Interviewer: The target is a hydrogenase maturation protease from the Terrabacteria group: MTVLVAGVGNVLRGDDGFGVVVAERLRADTVPARVRVIETGIGGLHLVQELMAGADALIVVDSIDLDREPGTVLVVRPEITDVVSLPLLARNDQLADVHYATPERAFMLANALGVLPEQTWVVGCQPVDADSVARELHPDVAAAVDVAIAEVRRLVRKLGIDW

The starting design is a 91-residue minibinder: GKRKEEDEDEDEEDEDKEELDKAKIELVRLFAQFDEEEYIRLVKRQLKERGGDGDDGDEEFEEAKKKIKEEYAELFERIIKELEELLEKEN

Where do they meet?

Designer: Two binder helices lie across a largely helical site. The target offers a greasy surface around L45, L109 and L113, bordered by arginines R13, R91 and R105. All structures and outcomes here are a model's predictions, plausible but unverified by measurement.

Interviewer: Each variant is compared with its parent, the leading design at that point. The first swaps binder F31→Y, I79→A and L83→H. What do the originals touch?

Designer: F31 sits among target G44, L45, R105, A106 and L109. On the second helix, I79 meets target L45 and Q49, and L83 meets M52 and L113. Predicted affinity is much lower, and the binder cannot be placed reliably. Adding polar groups and shrinking a side chain probably spoils the greasy face, though no single swap can be blamed.

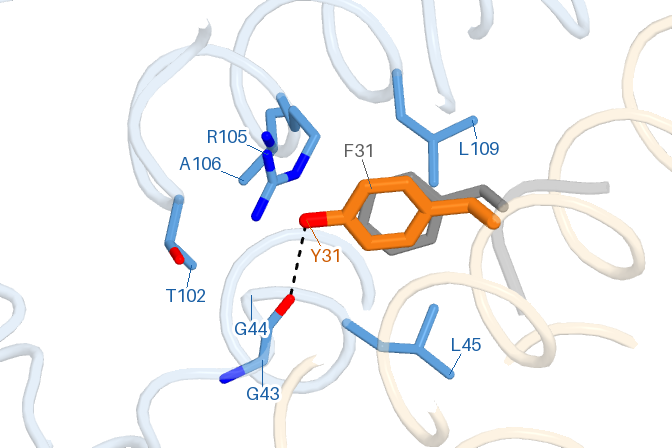
F31→Y near target G44, L45, R105 and L109, with the old side chain gray, the new one orange and target residues blue. The close-ups each come from a single predicted structure, whose polar contacts are dashed; only those that persist from model to model count as bonds in the text.

Interviewer: What about L30→I, L75→M and F76→Y?

Designer: L30 touches target N92, L75 lies against target L45 and Q49, and F76 grazes that same L45. Predicted affinity is higher, so this becomes the parent. I30 and Y76 keep the old contacts, while M75 meets target L45 and H46. Flexible methionine may fit that helix better, but the three swaps share the credit.

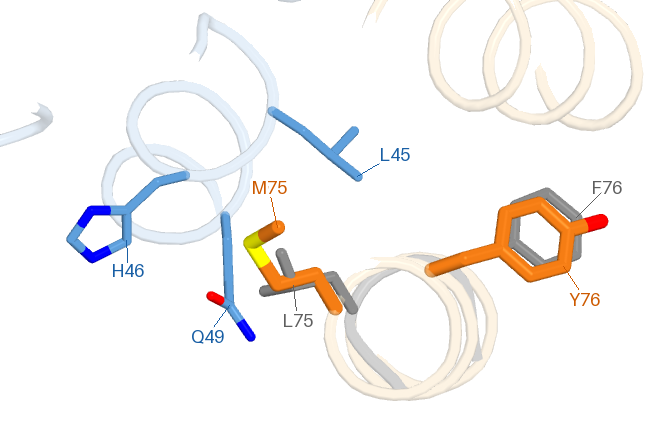
L75→M and F76→Y beside target L45, H46 and Q49.

Interviewer: And A32→F, Q46→N and E71→Y?

Designer: A32 rests on target L45, Q46 touches target R13, and E71 has no lasting partner. Predicted affinity falls steeply. F32 still meets target L45, while N46 and Y71 only brush target L12 and H46, respectively. Binder D35 loses its hydrogen bonds to the backbone of target G44 and L45, perhaps because the bulky ring nearby pushes the helix away.

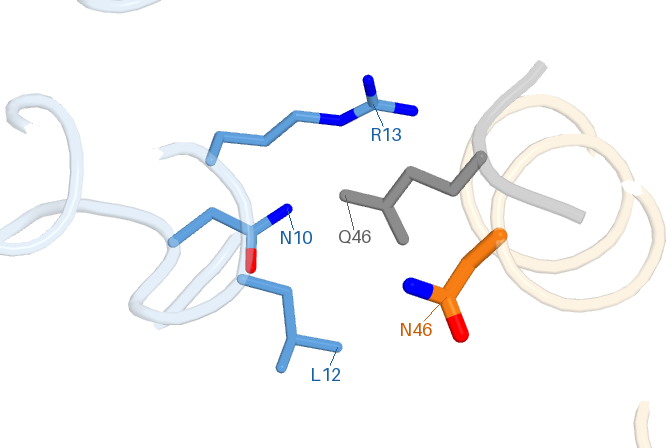
Q46→N with target N10, L12 and R13.

Interviewer: How do F31→D, R45→Q and M75→Y fare?

Designer: F31 occupies its pocket, here including target L95. Binder R45 lies near the like-charged target R13 but pairs with D131, and M75 touches target L45 and H46. Predicted affinity is far lower, with no trustworthy placement. Burying a charged aspartate where the ring was is a likely cost, although the other swaps may contribute.

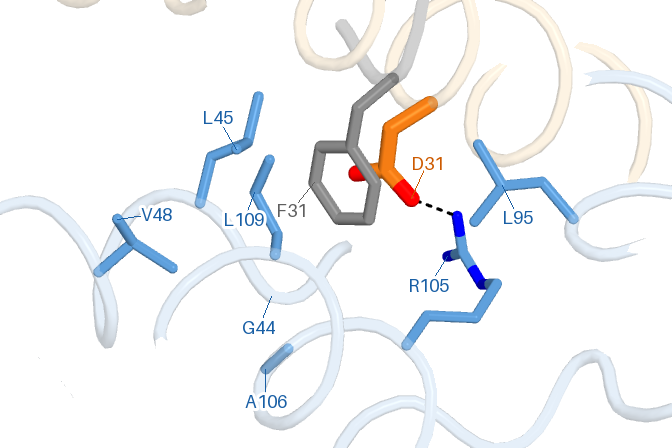
F31→D among target L45, L95, A106 and L109.

Interviewer: Suppose it is F31→I, with E49→D and E71→Y.

Designer: F31 fills that pocket, E49 forms a salt bridge with target R13 and touches V133, and E71 is unengaged. Again predicted affinity is much lower. Of the pocket residues, I31 retains only target L109, and neither D49 nor Y71 holds a contact. Isoleucine seems unable to span the pocket, and aspartate may be too short for the salt bridge.

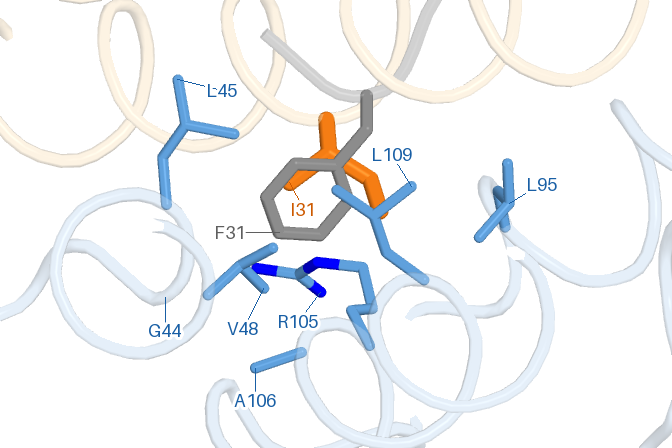
F31→I among target G44, L45, R105 and L109.

Interviewer: What happens with L27→M, E38→K and E49→L?

Designer: L27 lies against target R91 and L95, E38 skims target R105, and E49 pairs with target R13. The variant has far lower predicted affinity. M27 adds target A112, but K38 and L49 merely graze target A96 and V133, and the salt bridge is gone. Removing two acids and adding a positive charge plausibly suits this arginine-rich border poorly.

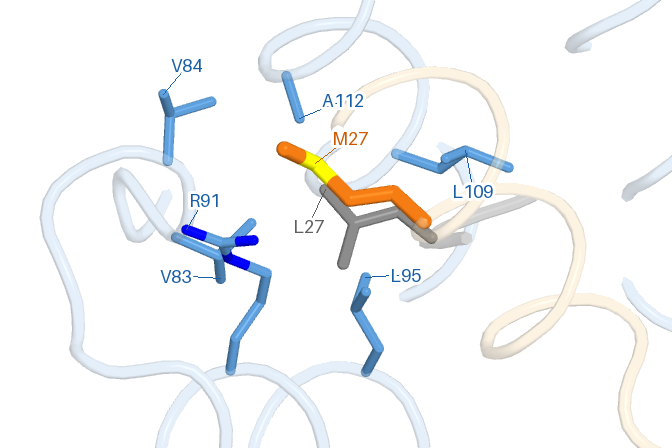
L27→M near target R91, L95 and A112.

Interviewer: And L27→M with K2→P?

Designer: L27 has the same partners, target R91 and L95, while K2 is away from the interface. Predicted affinity rises, and both swaps pass into the new parent. M27 reaches target A112, and binder F31 gains target V48. Methionine's longer reach is a plausible reason, although P2, which contacts no target residue, could matter indirectly. This also points to the charge swaps as the previous variant's problem.

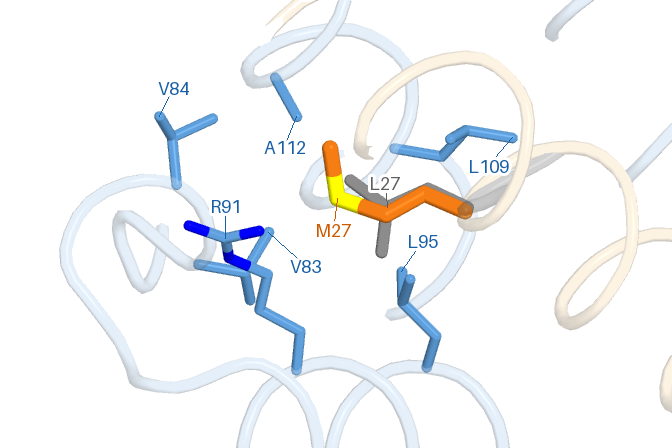
L27→M beside target V83, R91, L95 and A112.

Interviewer: Next come E5→Q, A23→L and K24→R.

Designer: E5 has no target partner, A23 just reaches target R91, and K24 leans on target L113. Predicted affinity is lower. Q5 stays unengaged, L23 presses against target R91, and R24 keeps target L113 while hydrogen-bonding to the backbone of A112. Those added contacts don't explain the decline.

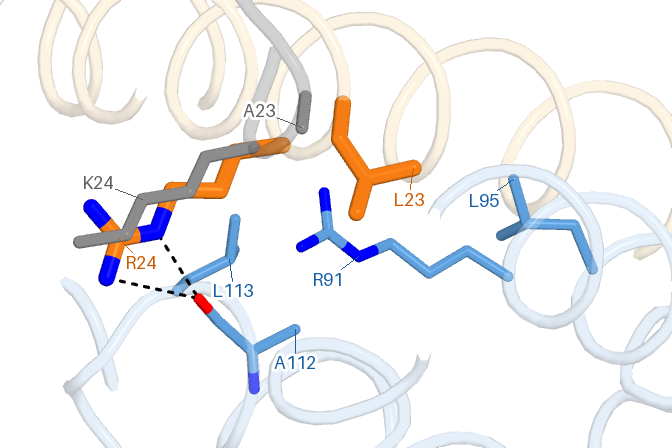
K24→R and A23→L with target R91, A112 and L113.

Interviewer: What of Q46→K, Y76→V and L86→I?

Designer: In this parent, Q46 hydrogen-bonds to target N10. Y76 grazes target L45, and L86 grazes target M52 and V115. Here too predicted affinity is lower. K46 lies against target L12, V76 and I86 remain marginal, and binder E49 loses its salt bridge. A positive charge near target R13 may be unwelcome, and the smaller V76 may give the helices less support.

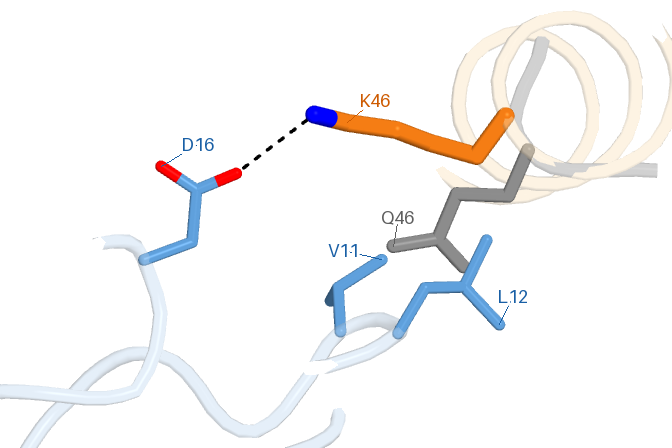
Q46→K near target V11, L12 and D16, with the old binder laid onto the new pose.

Interviewer: How about just E5→Q and K24→R?

Designer: As before, E5 is free and K24 touches target L113. Predicted affinity is essentially unchanged, so the parent stays. R24 again bonds to the backbone of target A112, without evident benefit. The earlier variant differs only by A23→L, which implicates that leucine, perhaps through crowding at target R91.

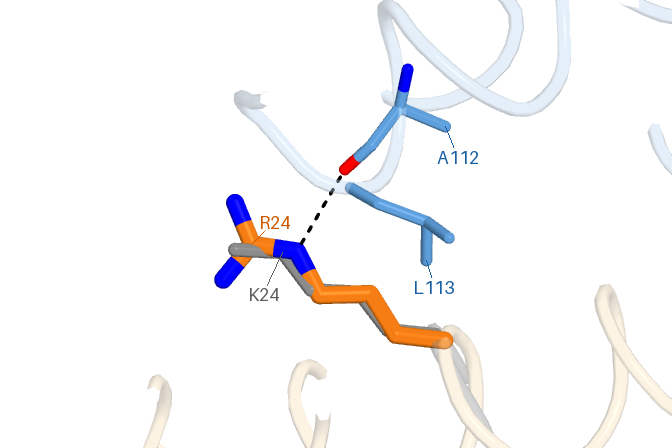
K24→R beside target A112 and L113.

Interviewer: Then D35→E and Y39→P?

Designer: D35 sits against target G43 and G44 and hydrogen-bonds to the backbone of G44 and L45, while Y39 covers target I42. Predicted affinity drops sharply. E35 keeps those bonds, but P39 loses target I42, as does binder L42. Proline probably distorts the helix, and the longer acid could also shift it.

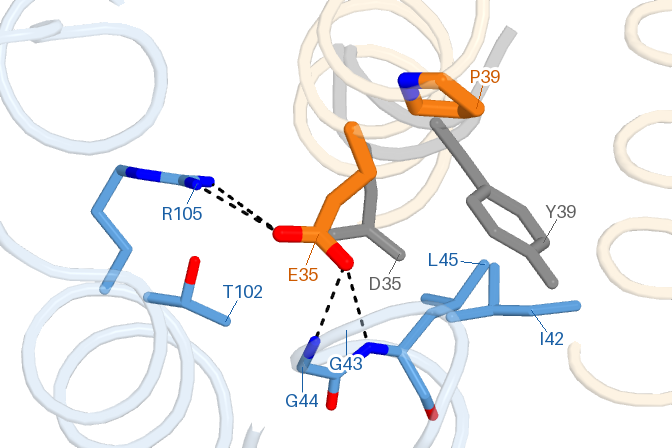
D35→E and Y39→P with target I42, G43, G44 and L45.

Interviewer: What do M27→F and L83→D do?

Designer: M27 contacts target R91, L95 and A112, and L83 contacts target L113. The pair gives much lower predicted affinity. F27 leaves target R91 and spreads onto V83, M108 and L109, while D83 stays against target L113. A charge on that greasy surface is probably costly, and the ring may displace its neighbours, since binder I30 and F31 lose target N92 and V48, respectively.

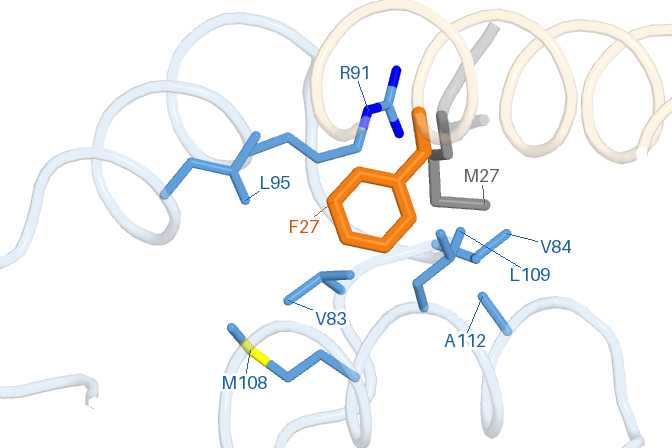
M27→F among target V83, L95, M108, L109 and A112.

Interviewer: Consider A32→M, Q46→H and R78→A.

Designer: A32 sits on target L45, Q46 bonds to target N10, and R78 brushes target Q49. Predicted affinity is far below the parent's. M32 keeps target L45, H46 only skims target L12, and A78 makes no contact. Binder D35 loses its bond to target G44, as it does alongside F32. That suggests position 32 has little room, although both variants also change position 46.

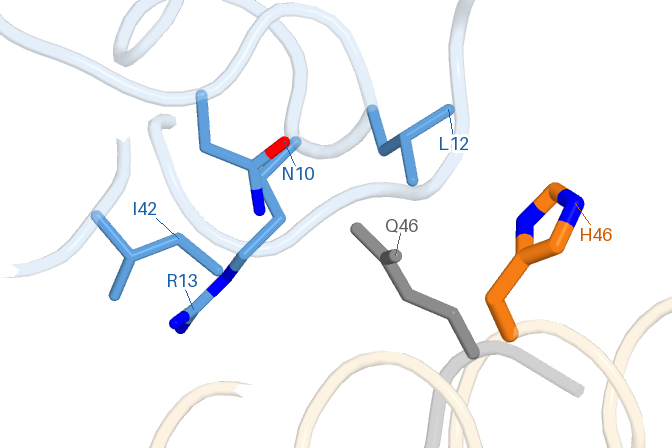
Q46→H near target N10, L12, R13 and I42.

Interviewer: And Q46→I, with E5→Q and K89→A?

Designer: Only Q46 engages the target, through its bond to N10. Predicted affinity stays about level, and the parent is kept. I46 lies against target L12 and R13, while Q5 and A89 remain free. The hydrogen bond therefore looks dispensable, with nonpolar contact perhaps compensating.

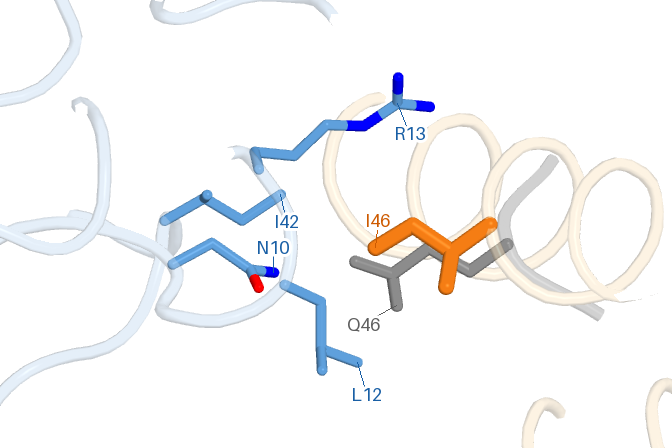
Q46→I against target L12 and R13, with N10 nearby.

Interviewer: Where do I30→N, I79→K and L83→W lead?

Designer: I30 touches target N92, I79 nestles among target L45, V48, Q49 and M52, and L83 meets target L113. Predicted affinity is much lower, and no dependable complex emerges. Lysine would put a charge into a mostly nonpolar patch and tryptophan may crowd it, but the effects can't be separated.

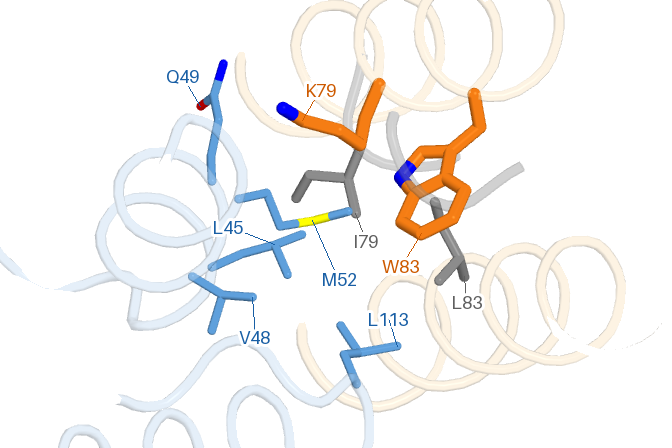
I79→K and L83→W beside target L45, V48, M52 and L113.

Interviewer: What about F34→E, E49→I and L83→Y?

Designer: F34 covers target A96, D97, V98 and R105. E49 pairs with target R13, and L83 touches target L113. This variant's predicted affinity is lower. E34 makes only glancing contacts, forming no salt bridge with target R105. I49 touches target V133, and Y83 adds target M52. Losing the ring's coverage and the R13 pairing likely outweighs that addition.

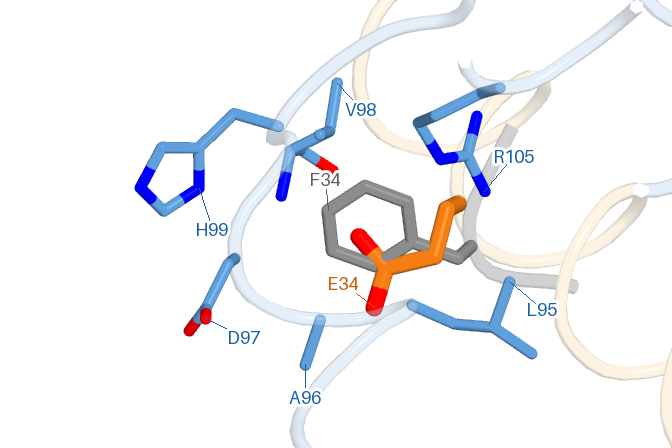
F34→E near target A96, D97, V98 and R105.

Interviewer: And E38→D with L86→M?

Designer: Both originals are peripheral, with E38 grazing target V98, and L86 target M52 and V115. Predicted affinity hardly moves, so neither swap is kept. D38 brushes target T102 and R105, and M86 sits more firmly on target M52 and V115. These edge positions seem to tolerate chemically similar replacements.

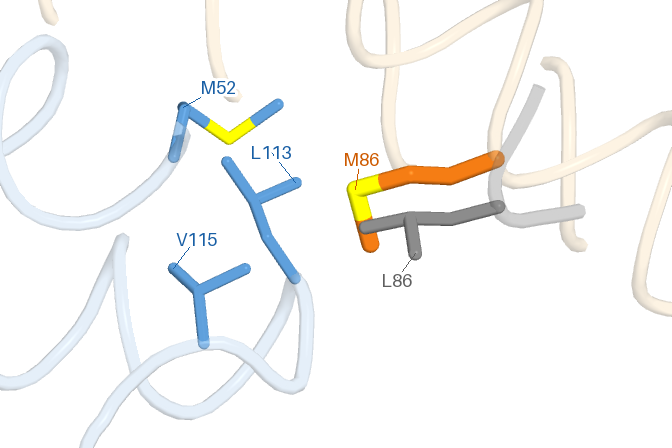
L86→M with target M52, L113 and V115.

Interviewer: Which design comes out ahead overall?

Designer: The one carrying K2→P, L27→M, L30→I, L75→M and F76→Y, with higher predicted affinity than the start and a confidently modelled interface: GPRKEEDEDEDEEDEDKEELDKAKIEMVRIFAQFDEEEYIRLVKRQLKERGGDGDDGDEEFEEAKKKIKEEYAEMYERIIKELEELLEKEN

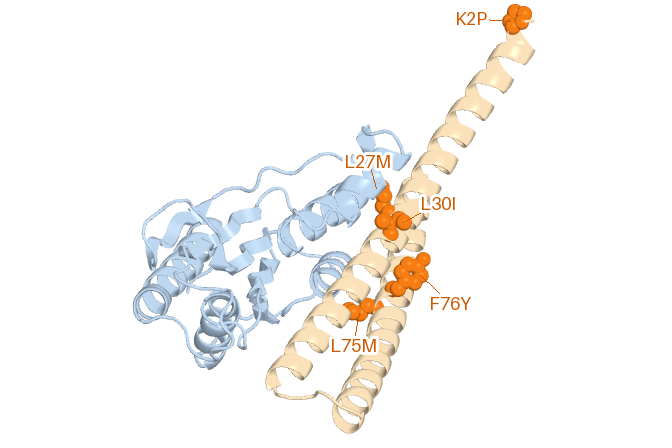
The final complex, with the target pale blue, the binder pale orange and side chains that differ from the start as orange spheres.

Interviewer: So what does this target want from a binder?

Designer: The predictions favor a close-fitting nonpolar core, though most of the evidence comes from grouped swaps. Binder F31 spans the pocket between target L45 and L109, and F34 covers target A96 through V98. Medium-sized nonpolar side chains surround them: M27 toward target L95 and A112, M75 and I79 along the helix bearing target L45, and L83 against target L113.

Around that core, they favor D35 bonding to the backbone of target G44 and L45, Y39 over target I42, and a glutamate at binder position 49 that can reach target R13. Binder positions 23 and 32 seem best left as alanine. Position 24 accepts lysine or arginine, and 46 glutamine or isoleucine.

The predictions argue against charged or polar groups in the core, large rings at binder positions 27 and 83, proline within the contacting helix, and new positive charge near the target's arginines. Extra contacts alone do not ensure higher predicted affinity.